Recognition of an acyl carrier protein by an antibody Fv

The starting design is an antibody Fv set against an acidic face of an acyl carrier protein from Micrococcaceae. All structures and binding effects described here come from computation, not from experiment.

Target sequence: MDNNLTSFQLLQSLLIERMSIDSDEIIPKASLRDDLGMDSLDALELVAGLDEDLGIKLSEEHLANLYTVQDVVHYIDRARAGDI

Starting design: VH: QVQLQQSDAELVKPGASVKISCKASGYTLTRRRIHWVKQKPEQGLEWIGYILAKAGTTKYNEKFKGKATLTADKSSSTAYMQLNSLTSEDSAVYFCKMAPRAYWGQGTTLTVSS VL: DIVMTQSQKFMSTSLGNRVSVTCKASQNIDVLVAWFQQKPGQSPKTLIYSAVLRASGVPDRFTGSGSGTDFTLTINNVQSEDLAEYFCQQQNKTPYTFGGGTKLEIK

Co-folded model of the target and the binder:
Amino acid sequence: MDNNLTSFQLLQSLLIERMSIDSDEIIPKASLRDDLGMDSLDALELVAGLDEDLGIKLSEEHLANLYTVQDVVHYIDRARAGDI
Amino acid sequence: QVQLQQSDAELVKPGASVKISCKASGYTLTRRRIHWVKQKPEQGLEWIGYILAKAGTTKYNEKFKGKATLTADKSSSTAYMQLNSLTSEDSAVYFCKMAPRAYWGQGTTLTVSS
Amino acid sequence: DIVMTQSQKFMSTSLGNRVSVTCKASQNIDVLVAWFQQKPGQSPKTLIYSAVLRASGVPDRFTGSGSGTDFTLTINNVQSEDLAEYFCQQQNKTPYTFGGGTKLEIK
């Protein structure tokens, strides 16, 4: 885990590198589905990226309850703090 | 495993056009941005633009608008870059690059010679 | 356009040493910088992305640091296969510009 990056920066890097999303589209309010254009295959890639790159387990069912970039950032924050 | 295979080197005359291909295997090309990069001998790298076939979206470095046209064929998993009105300044190695993580094509050398 | 400056075009070092390649952005790009290695006659290879994250398969002797405008690629325990040119690229805002490159020579 790269300890100098914020949870937002880590998610940003995943979205850019794994999902090919432009950096300027990645803002806290952005809807994963409606603004970033993520479909079910993209959701699986995000789950895989969180696990492989960050060691964070996120089920597809839990991802369905995360709607915005900020929701995912919050989830990552909680995982890094040991709260989940 | 993702691999990007580019078309062979080209030798062309000034004023001609060329179309360089970049075929992806091992991954879905339509869902990822394919970036194009120019490298001249003894010079740095220049970002030309990208195409995302899923959304029909292109973005260009302003320097290359009118020079380069980016397209893709979803059925063959192939991206294309057409370069128009060639001059000696267009002689370079051209790379395609796919995120994630360092998938670069092998490069296509273009030589424009009068 | 964001200008990426690699102030040293050439660097020389010896096997086993530590060397640092620097890159400066003309404006704040947060951590959105990548580092590439290009050996003669080869395609570039991504070493570092997001300033500090190592790409898959890259030895841990390569490290990245920095944020904002000043970025560094550090190569610890330099090996003979590290003879290459190193480029930074900002990924903050199009056009995604590259630094001019730094050629590493090993004495």

Binder residues carry the prefix H: (heavy chain) or L: (light chain), and target residues have none. Numbering is sequential along each chain.

The heavy chain presents mostly basic side chains. H:Arg31 and H:Lys54 pair with Asp42, while H:Arg33 and H:Lys59 pair with Asp22, a loop residue that also hydrogen-bonds to H:Tyr50 and L:Tyr96. CDR-H3 rests on Glu17. The light chain covers Leu5 and the helical residues Gln9 and Gln12. Each variant is made from, and compared with, the current lead, which is initially this design.

1. The first variant has tyrosine in place of H:Arg31 and leucine in place of L:Asp30. The CDR-H1 arginine forms salt bridges with Asp39 and Asp42 and lies against Leu41; the CDR-L1 aspartate hydrogen-bonds to Gln9. The pair is predicted to be strongly deleterious. No reliable pose emerges, and the loss of either polar anchor could be responsible.

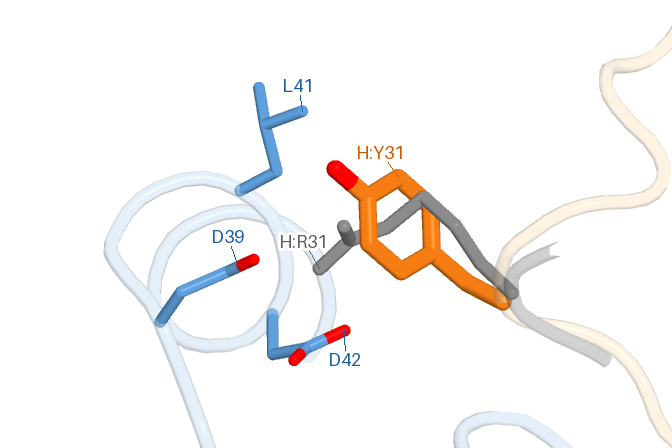
Tyrosine in place of H:Arg31, overlaid on the earlier pose near Asp39, Leu41 and Asp42, with the old side chain gray, the new one orange and target residues blue. Throughout, dashed lines are the polar contacts of just the one model drawn; some don't hold up in repeat predictions, and the text doesn't count them.

2. Isoleucine is put in place of L:Leu32, which rests against Gln12 from CDR-L1. The edit is predicted to be neutral and is not kept. Isoleucine makes the same contact, so the site seems indifferent to where this aliphatic side chain branches.

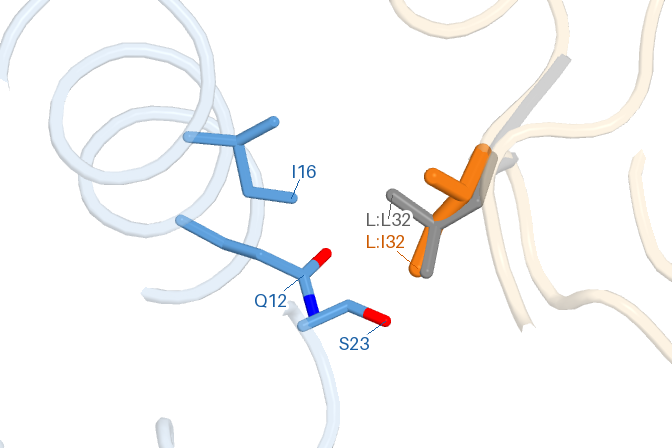
Isoleucine in place of L:Leu32, with Gln12, Ile16 and Ser23.

3. Phenylalanine in place of H:Tyr50 accompanies valine in place of L:Tyr49. The former tyrosine, in CDR-H2, lies against Asp22 and hydrogen-bonds to it; the latter, a framework residue, touches Glu17. This variant is far inferior by the score, and its placement is uncertain. Phenylalanine lacks the hydroxyl and valine the reach of tyrosine, and either deficit may matter.

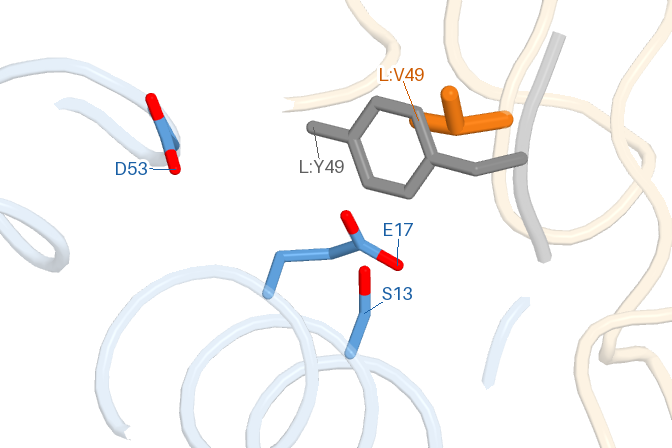
Valine in place of L:Tyr49, with Ser13, Glu17 and Asp53.

4. Arginine is introduced in place of both L:Ser50, which grazes Leu5 and Ser13 from CDR-L2, and L:Lys93, a CDR-L3 residue with no persistent target contact. A sharp reduction in affinity is expected. There is no dependable pose to explain it, although arginine may be too bulky for the space that serine occupies beside the helix.

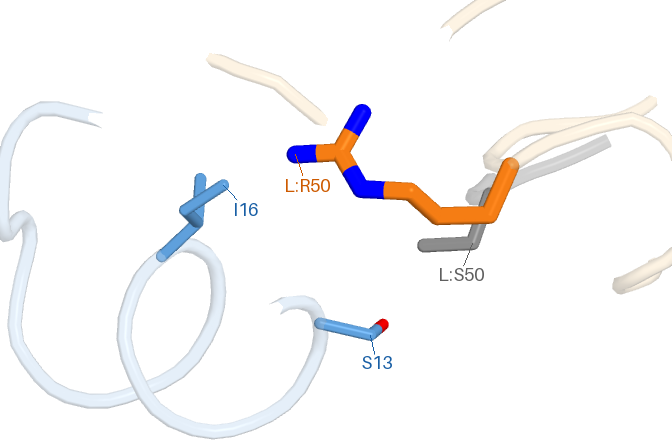
Arginine in place of L:Ser50, with Ser13 and Ile16.

5. This variant carries histidine in place of H:Arg101, a CDR-H3 residue that pairs with Asp53 but also approaches the like-charged Arg18. It scores about level with the current lead, which stays. Histidine hydrogen-bonds to Glu17 through its backbone, H:Lys59 gains a salt bridge with Asp24, and H:Arg33 loses a backbone bond to Ser20. Relief of repulsion may offset the lost Asp53 pairing.

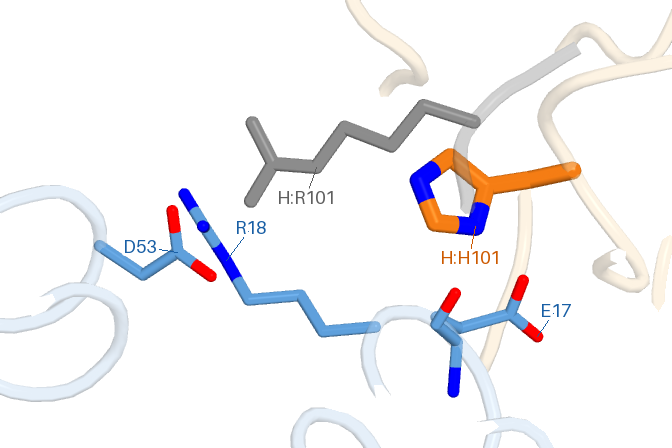
Histidine in place of H:Arg101, with Glu17, Arg18 and Asp53.

6. Alanine goes in place of the neighbouring H:Pro100, which sits against Glu17. Affinity is expected to be essentially unchanged, and proline is retained. Alanine only brushes Ile16, and H:Arg33 loses its backbone bond to Ser20, but H:Arg32 picks up Met19 and Asp42. These shifts may roughly cancel.

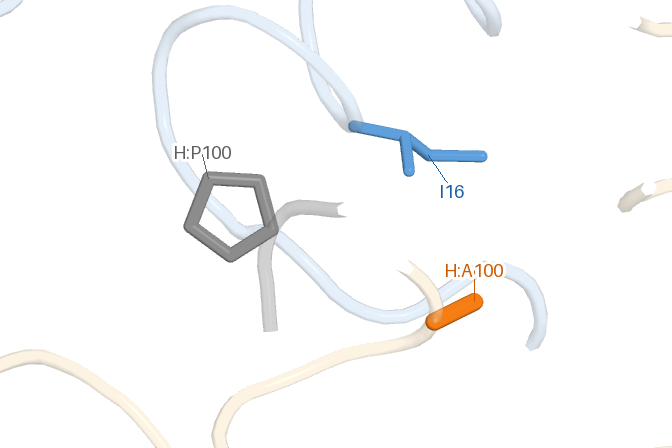
Alanine in place of H:Pro100 near Ile16, with the old binder overlaid on the new pose.

7. Methionine in place of L:Tyr49, the contact for Glu17, is combined with arginine in place of L:Tyr96, which hydrogen-bonds to Asp22 from CDR-L3. The variant is inferior by the score. Methionine still touches Glu17, but arginine binds the Ile21 backbone instead of Asp22. H:His35 and L:Gln91 gain contacts, while H:Arg31 loses Asp42 and H:Arg33 loosens on Ser20 and Asp22. A positive charge near an aspartate apparently does not guarantee a pairing.

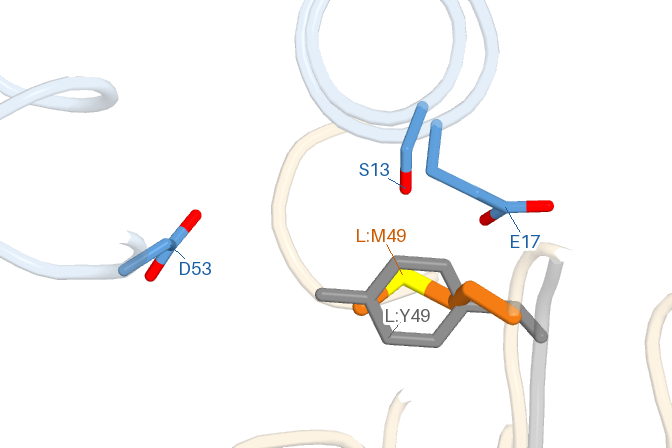
Methionine in place of L:Tyr49, with Ser13, Glu17 and Asp53.

8. Tyrosine in place of H:Arg31, the partner of Asp39, Leu41 and Asp42, now comes with asparagine in place of L:Leu32, which touches Gln12. The predicted effect is severely deleterious, with no trustworthy pose. The edit shared with variant 1 casts suspicion on the tyrosine, though neither variant isolates it.

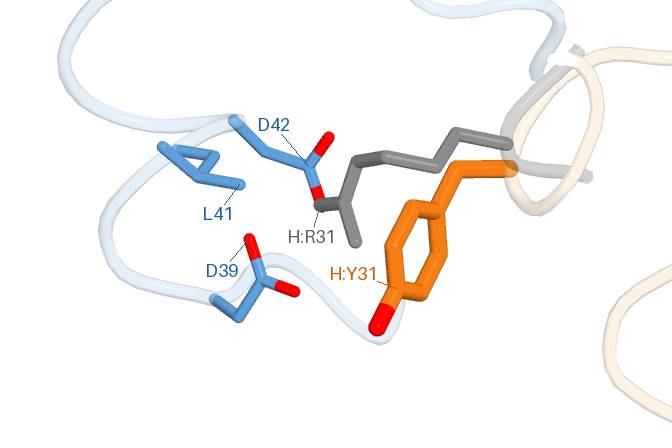
Tyrosine in place of H:Arg31, overlaid on the earlier pose near Asp39, Leu41 and Asp42.

9. The edits are tyrosine in place of H:Leu52, which has no stable target contact in CDR-H2, and asparagine in place of H:Ala99, which touches Glu17 from CDR-H3. Together they are predicted to be beneficial, and the variant becomes the current lead. Asparagine keeps the contact and adds a hydrogen bond to the Glu17 backbone, while tyrosine remains unengaged. H:Lys59 gains Asp24, and H:Arg33 loses its pairing with Asp22. The new hydrogen bond is a plausible cause, but an indirect effect of tyrosine cannot be excluded.

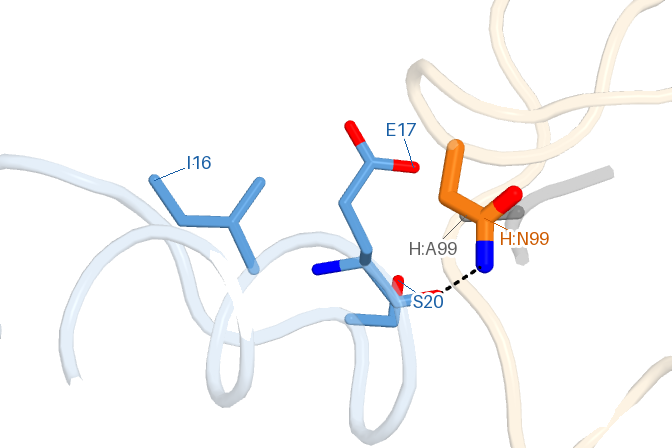
Asparagine in place of H:Ala99, with Ile16, Glu17 and Ser20.

10. Lysine is put in place of H:Thr57, a CDR-H2 residue that does not steadily touch the target. This edit is expected to enhance affinity and is carried forward. Lysine forms salt bridges with Asp22 and Glu25, although H:Arg33 gives up a backbone bond to Ser20. The long cationic side chain probably helps by reaching carboxylates that threonine cannot.

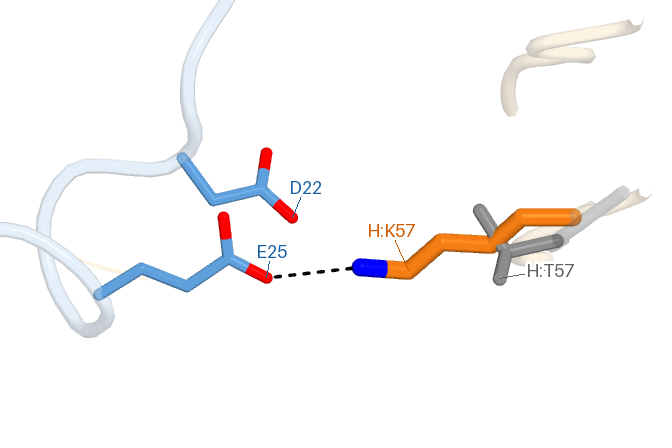
Lysine in place of H:Thr57, with Asp22 and Glu25.

11. Methionine in place of H:Arg31 is paired with proline in place of H:Tyr50, altering the contacts to the Asp39–Asp42 patch and to Asp22, respectively. The combination is predicted to be deleterious. Methionine preserves only the Leu41 packing, and proline scarcely reaches Asp22. H:Arg33, H:Lys54 and H:Lys57 also lose polar contacts, suggesting a looser hold on both acidic patches.

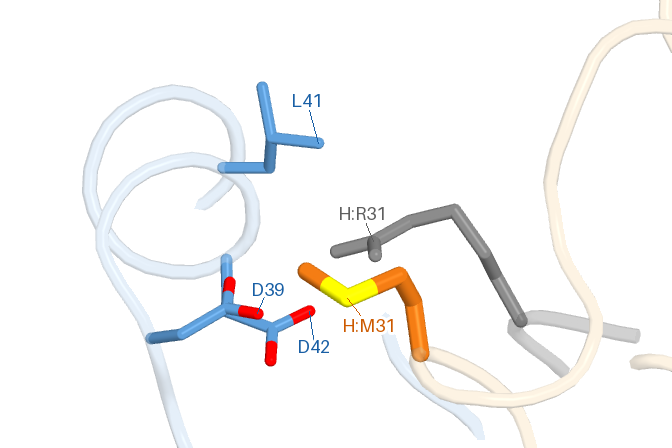
Methionine in place of H:Arg31, with Asp39, Leu41 and Asp42.

12. In CDR-L3, leucine goes in place of L:Gln91 and lysine in place of L:Asn92. Both original residues hydrogen-bond to Ser23 through their backbones. Superior by the score, this variant takes over as the current lead. The backbone bonds persist and no new contact explains the gain. Leucine may suit the nearby Ile16, or lysine the target's overall negative charge.

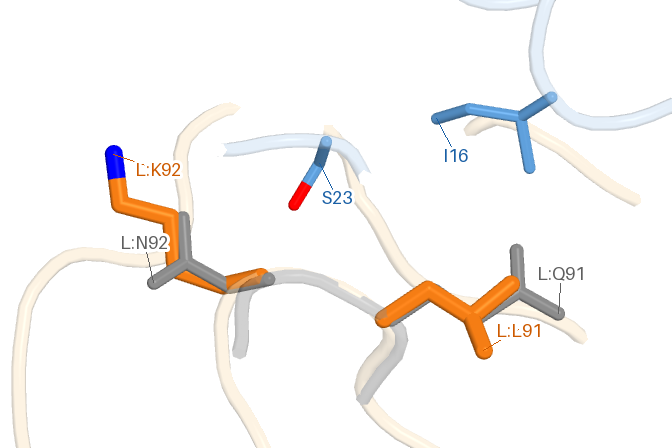
Leucine in place of L:Gln91 and lysine in place of L:Asn92, with Ile16 and Ser23.

13. Lysine in place of H:Arg33 comes with leucine in place of L:Asp30. In the current lead, the arginine lies against Ser20, bonds to its backbone and pairs with Asp22 and Glu25; the aspartate bonds to Gln9. Affinity is expected to fall steeply. Lysine reproduces the arginine's contacts, whereas leucine leaves Gln9, and L:Val52 newly touches Asn3. The lost Gln9 bond is the visible suspect, though lysine may also be a poorer substitute than its contacts imply.

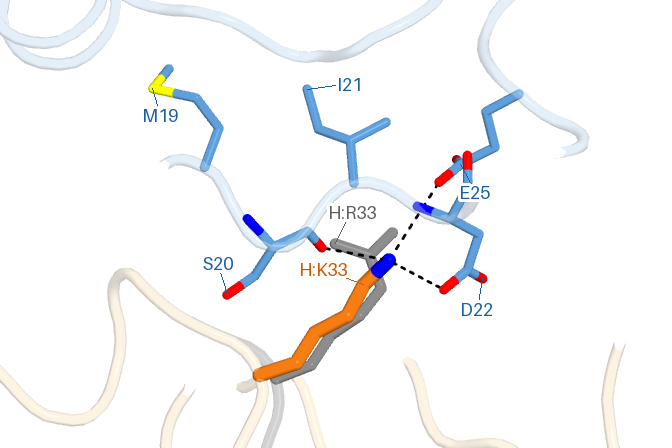
Lysine in place of H:Arg33, with Met19, Ser20, Ile21, Asp22 and Glu25.

14. Aspartate is tried in place of L:Tyr96, a hydrogen-bond partner of Asp22. The edit is predicted to be highly deleterious. Aspartate makes no lasting contact, and although H:Arg33 now touches Ile21, H:Arg32 loses Asp42 and L:Asp30 loses Gln9. As in variant 7, the bond to Asp22 is gone, and here a like charge probably adds to the cost.

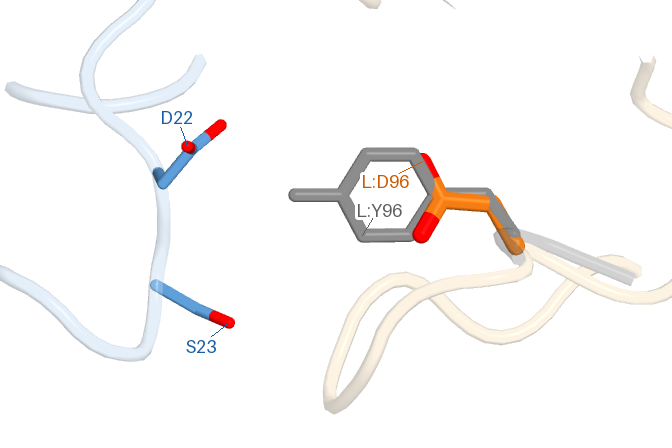
Aspartate in place of L:Tyr96, with Asp22 and Ser23.

15. Threonine in place of L:Val52, which meets Leu5 from CDR-L2, is combined with histidine in place of L:Tyr96, the partner of Asp22. By the score, the variant is greatly inferior. Neither new residue holds the target, and H:Arg33 and H:Lys57 both lose Asp22, with H:Arg33 gaining Ile21. Histidine may be too short to support this network, and threonine too polar for Leu5.

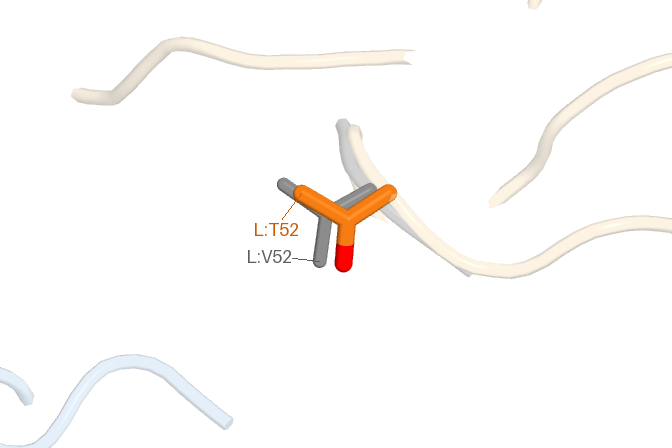
Threonine in place of L:Val52, with the old binder overlaid on the new pose and no target residue close enough to draw.

16. This variant has tyrosine in place of H:Arg33, which engages Ser20, Asp22 and Glu25, and arginine in place of H:Lys54, which binds Asp39, Asp42 and the Gly37 backbone. A large loss of affinity is expected. The new arginine keeps those interactions, but tyrosine merely lies against Ile21, Asp22 and Glu25. H:Tyr50 and H:Lys57 lose Asp22 and L:Asp30 loses Gln9, while H:Arg101 gains Glu17. Removing the charge at H:33 seems the likelier cause.

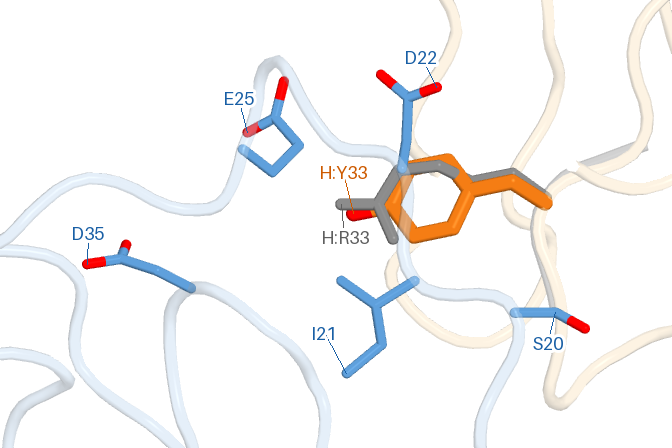
Tyrosine in place of H:Arg33 near Ser20, Ile21, Asp22, Glu25 and Asp35, with the old binder overlaid on the new pose.

17. Aspartate is put in place of H:Arg31, the residue spanning Asp39, Leu41 and Asp42. On its own, this edit is predicted to be deleterious. Aspartate has no stable contact, H:Lys54 loses the Gly37 backbone, and H:Arg33 gains Ile21. As with tyrosine and methionine here, the likely problem is the absence of a cation facing the aspartates.

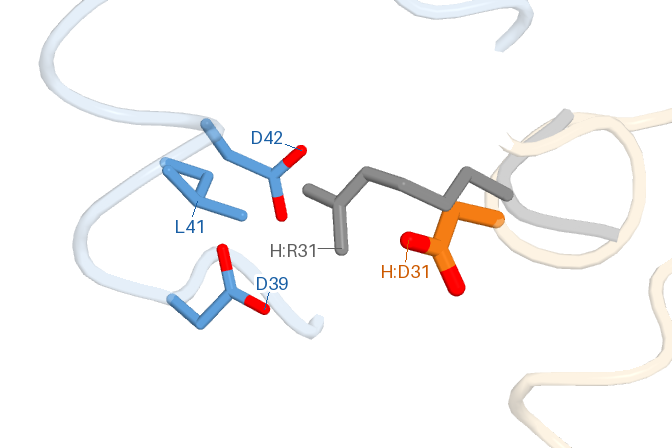
Aspartate in place of H:Arg31, with Asp39, Leu41 and Asp42.

18. Tryptophan in place of H:Arg101, which lies near Arg18 and pairs with Asp53, accompanies glutamine in place of L:Leu32, which touches Gln12. The pair is expected to reduce affinity. Tryptophan lies against Glu17 and Arg18, glutamine hydrogen-bonds to Gln12, and H:Arg33 gains packing, but L:Leu91 and L:Lys92 lose Ser23. Since histidine at H:101 is tolerated, that displacement of CDR-L3 is a likelier reason than the lost Asp53 pairing.

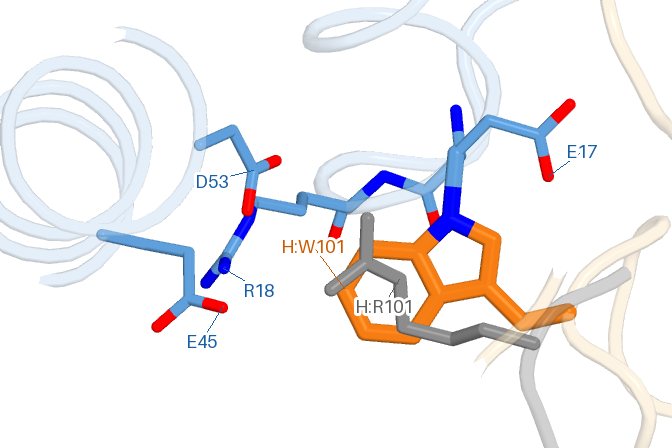
Tryptophan in place of H:Arg101, with Glu17, Arg18, Glu45 and Asp53.

The best design overall is variant 12, which carries H:Tyr52, H:Lys57, H:Asn99, L:Leu91 and L:Lys92. It is far superior to the start by the score. Its interface is predicted with confidence, although the H:Asn99 hydrogen bond is not among its steady contacts.

Final design: VH: QVQLQQSDAELVKPGASVKISCKASGYTLTRRRIHWVKQKPEQGLEWIGYIYAKAGKTKYNEKFKGKATLTADKSSSTAYMQLNSLTSEDSAVYFCKMNPRAYWGQGTTLTVSS VL: DIVMTQSQKFMSTSLGNRVSVTCKASQNIDVLVAWFQQKPGQSPKTLIYSAVLRASGVPDRFTGSGSGTDFTLTINNVQSEDLAEYFCQQLKKTPYTFGGGTKLEIK

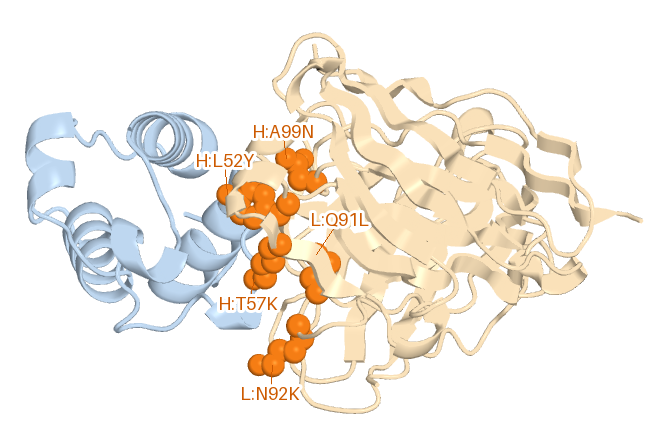
The whole final complex, with the target pale blue, the binder pale orange and side chains that differ from the start as orange spheres.

The predictions favor a binder that meets both acidic patches with long cationic side chains. Asp22 and Glu25 call for H:Arg33 and H:Lys57, supported at Asp22 by H:Lys59 and the hydroxyls of H:Tyr50 and L:Tyr96. Asp39 and Asp42 call for H:Arg31 and H:Lys54, with H:Arg32 also reaching Asp42. Single edits support the preferences at H:31, H:57 and L:96; the others rest on contacts and paired edits.

On the light chain, the favored arrangement keeps a hydrogen-bond acceptor at L:30 for Gln9, aliphatic side chains at L:31, L:32, L:52 and L:53 over Leu5 and the adjoining helix, and the CDR-L3 backbone against Ser23. There is some latitude for isoleucine at L:32, alanine at H:100 or histidine at H:101. The predictions argue against acidic residues facing either patch and against giving up the cations or tyrosine hydroxyls there. Added positive charge is not a general remedy, since variants with arginine at L:50 and L:93, or at L:96, fare worse; it is most clearly favored where it reaches a target carboxylate without displacing an existing contact partner.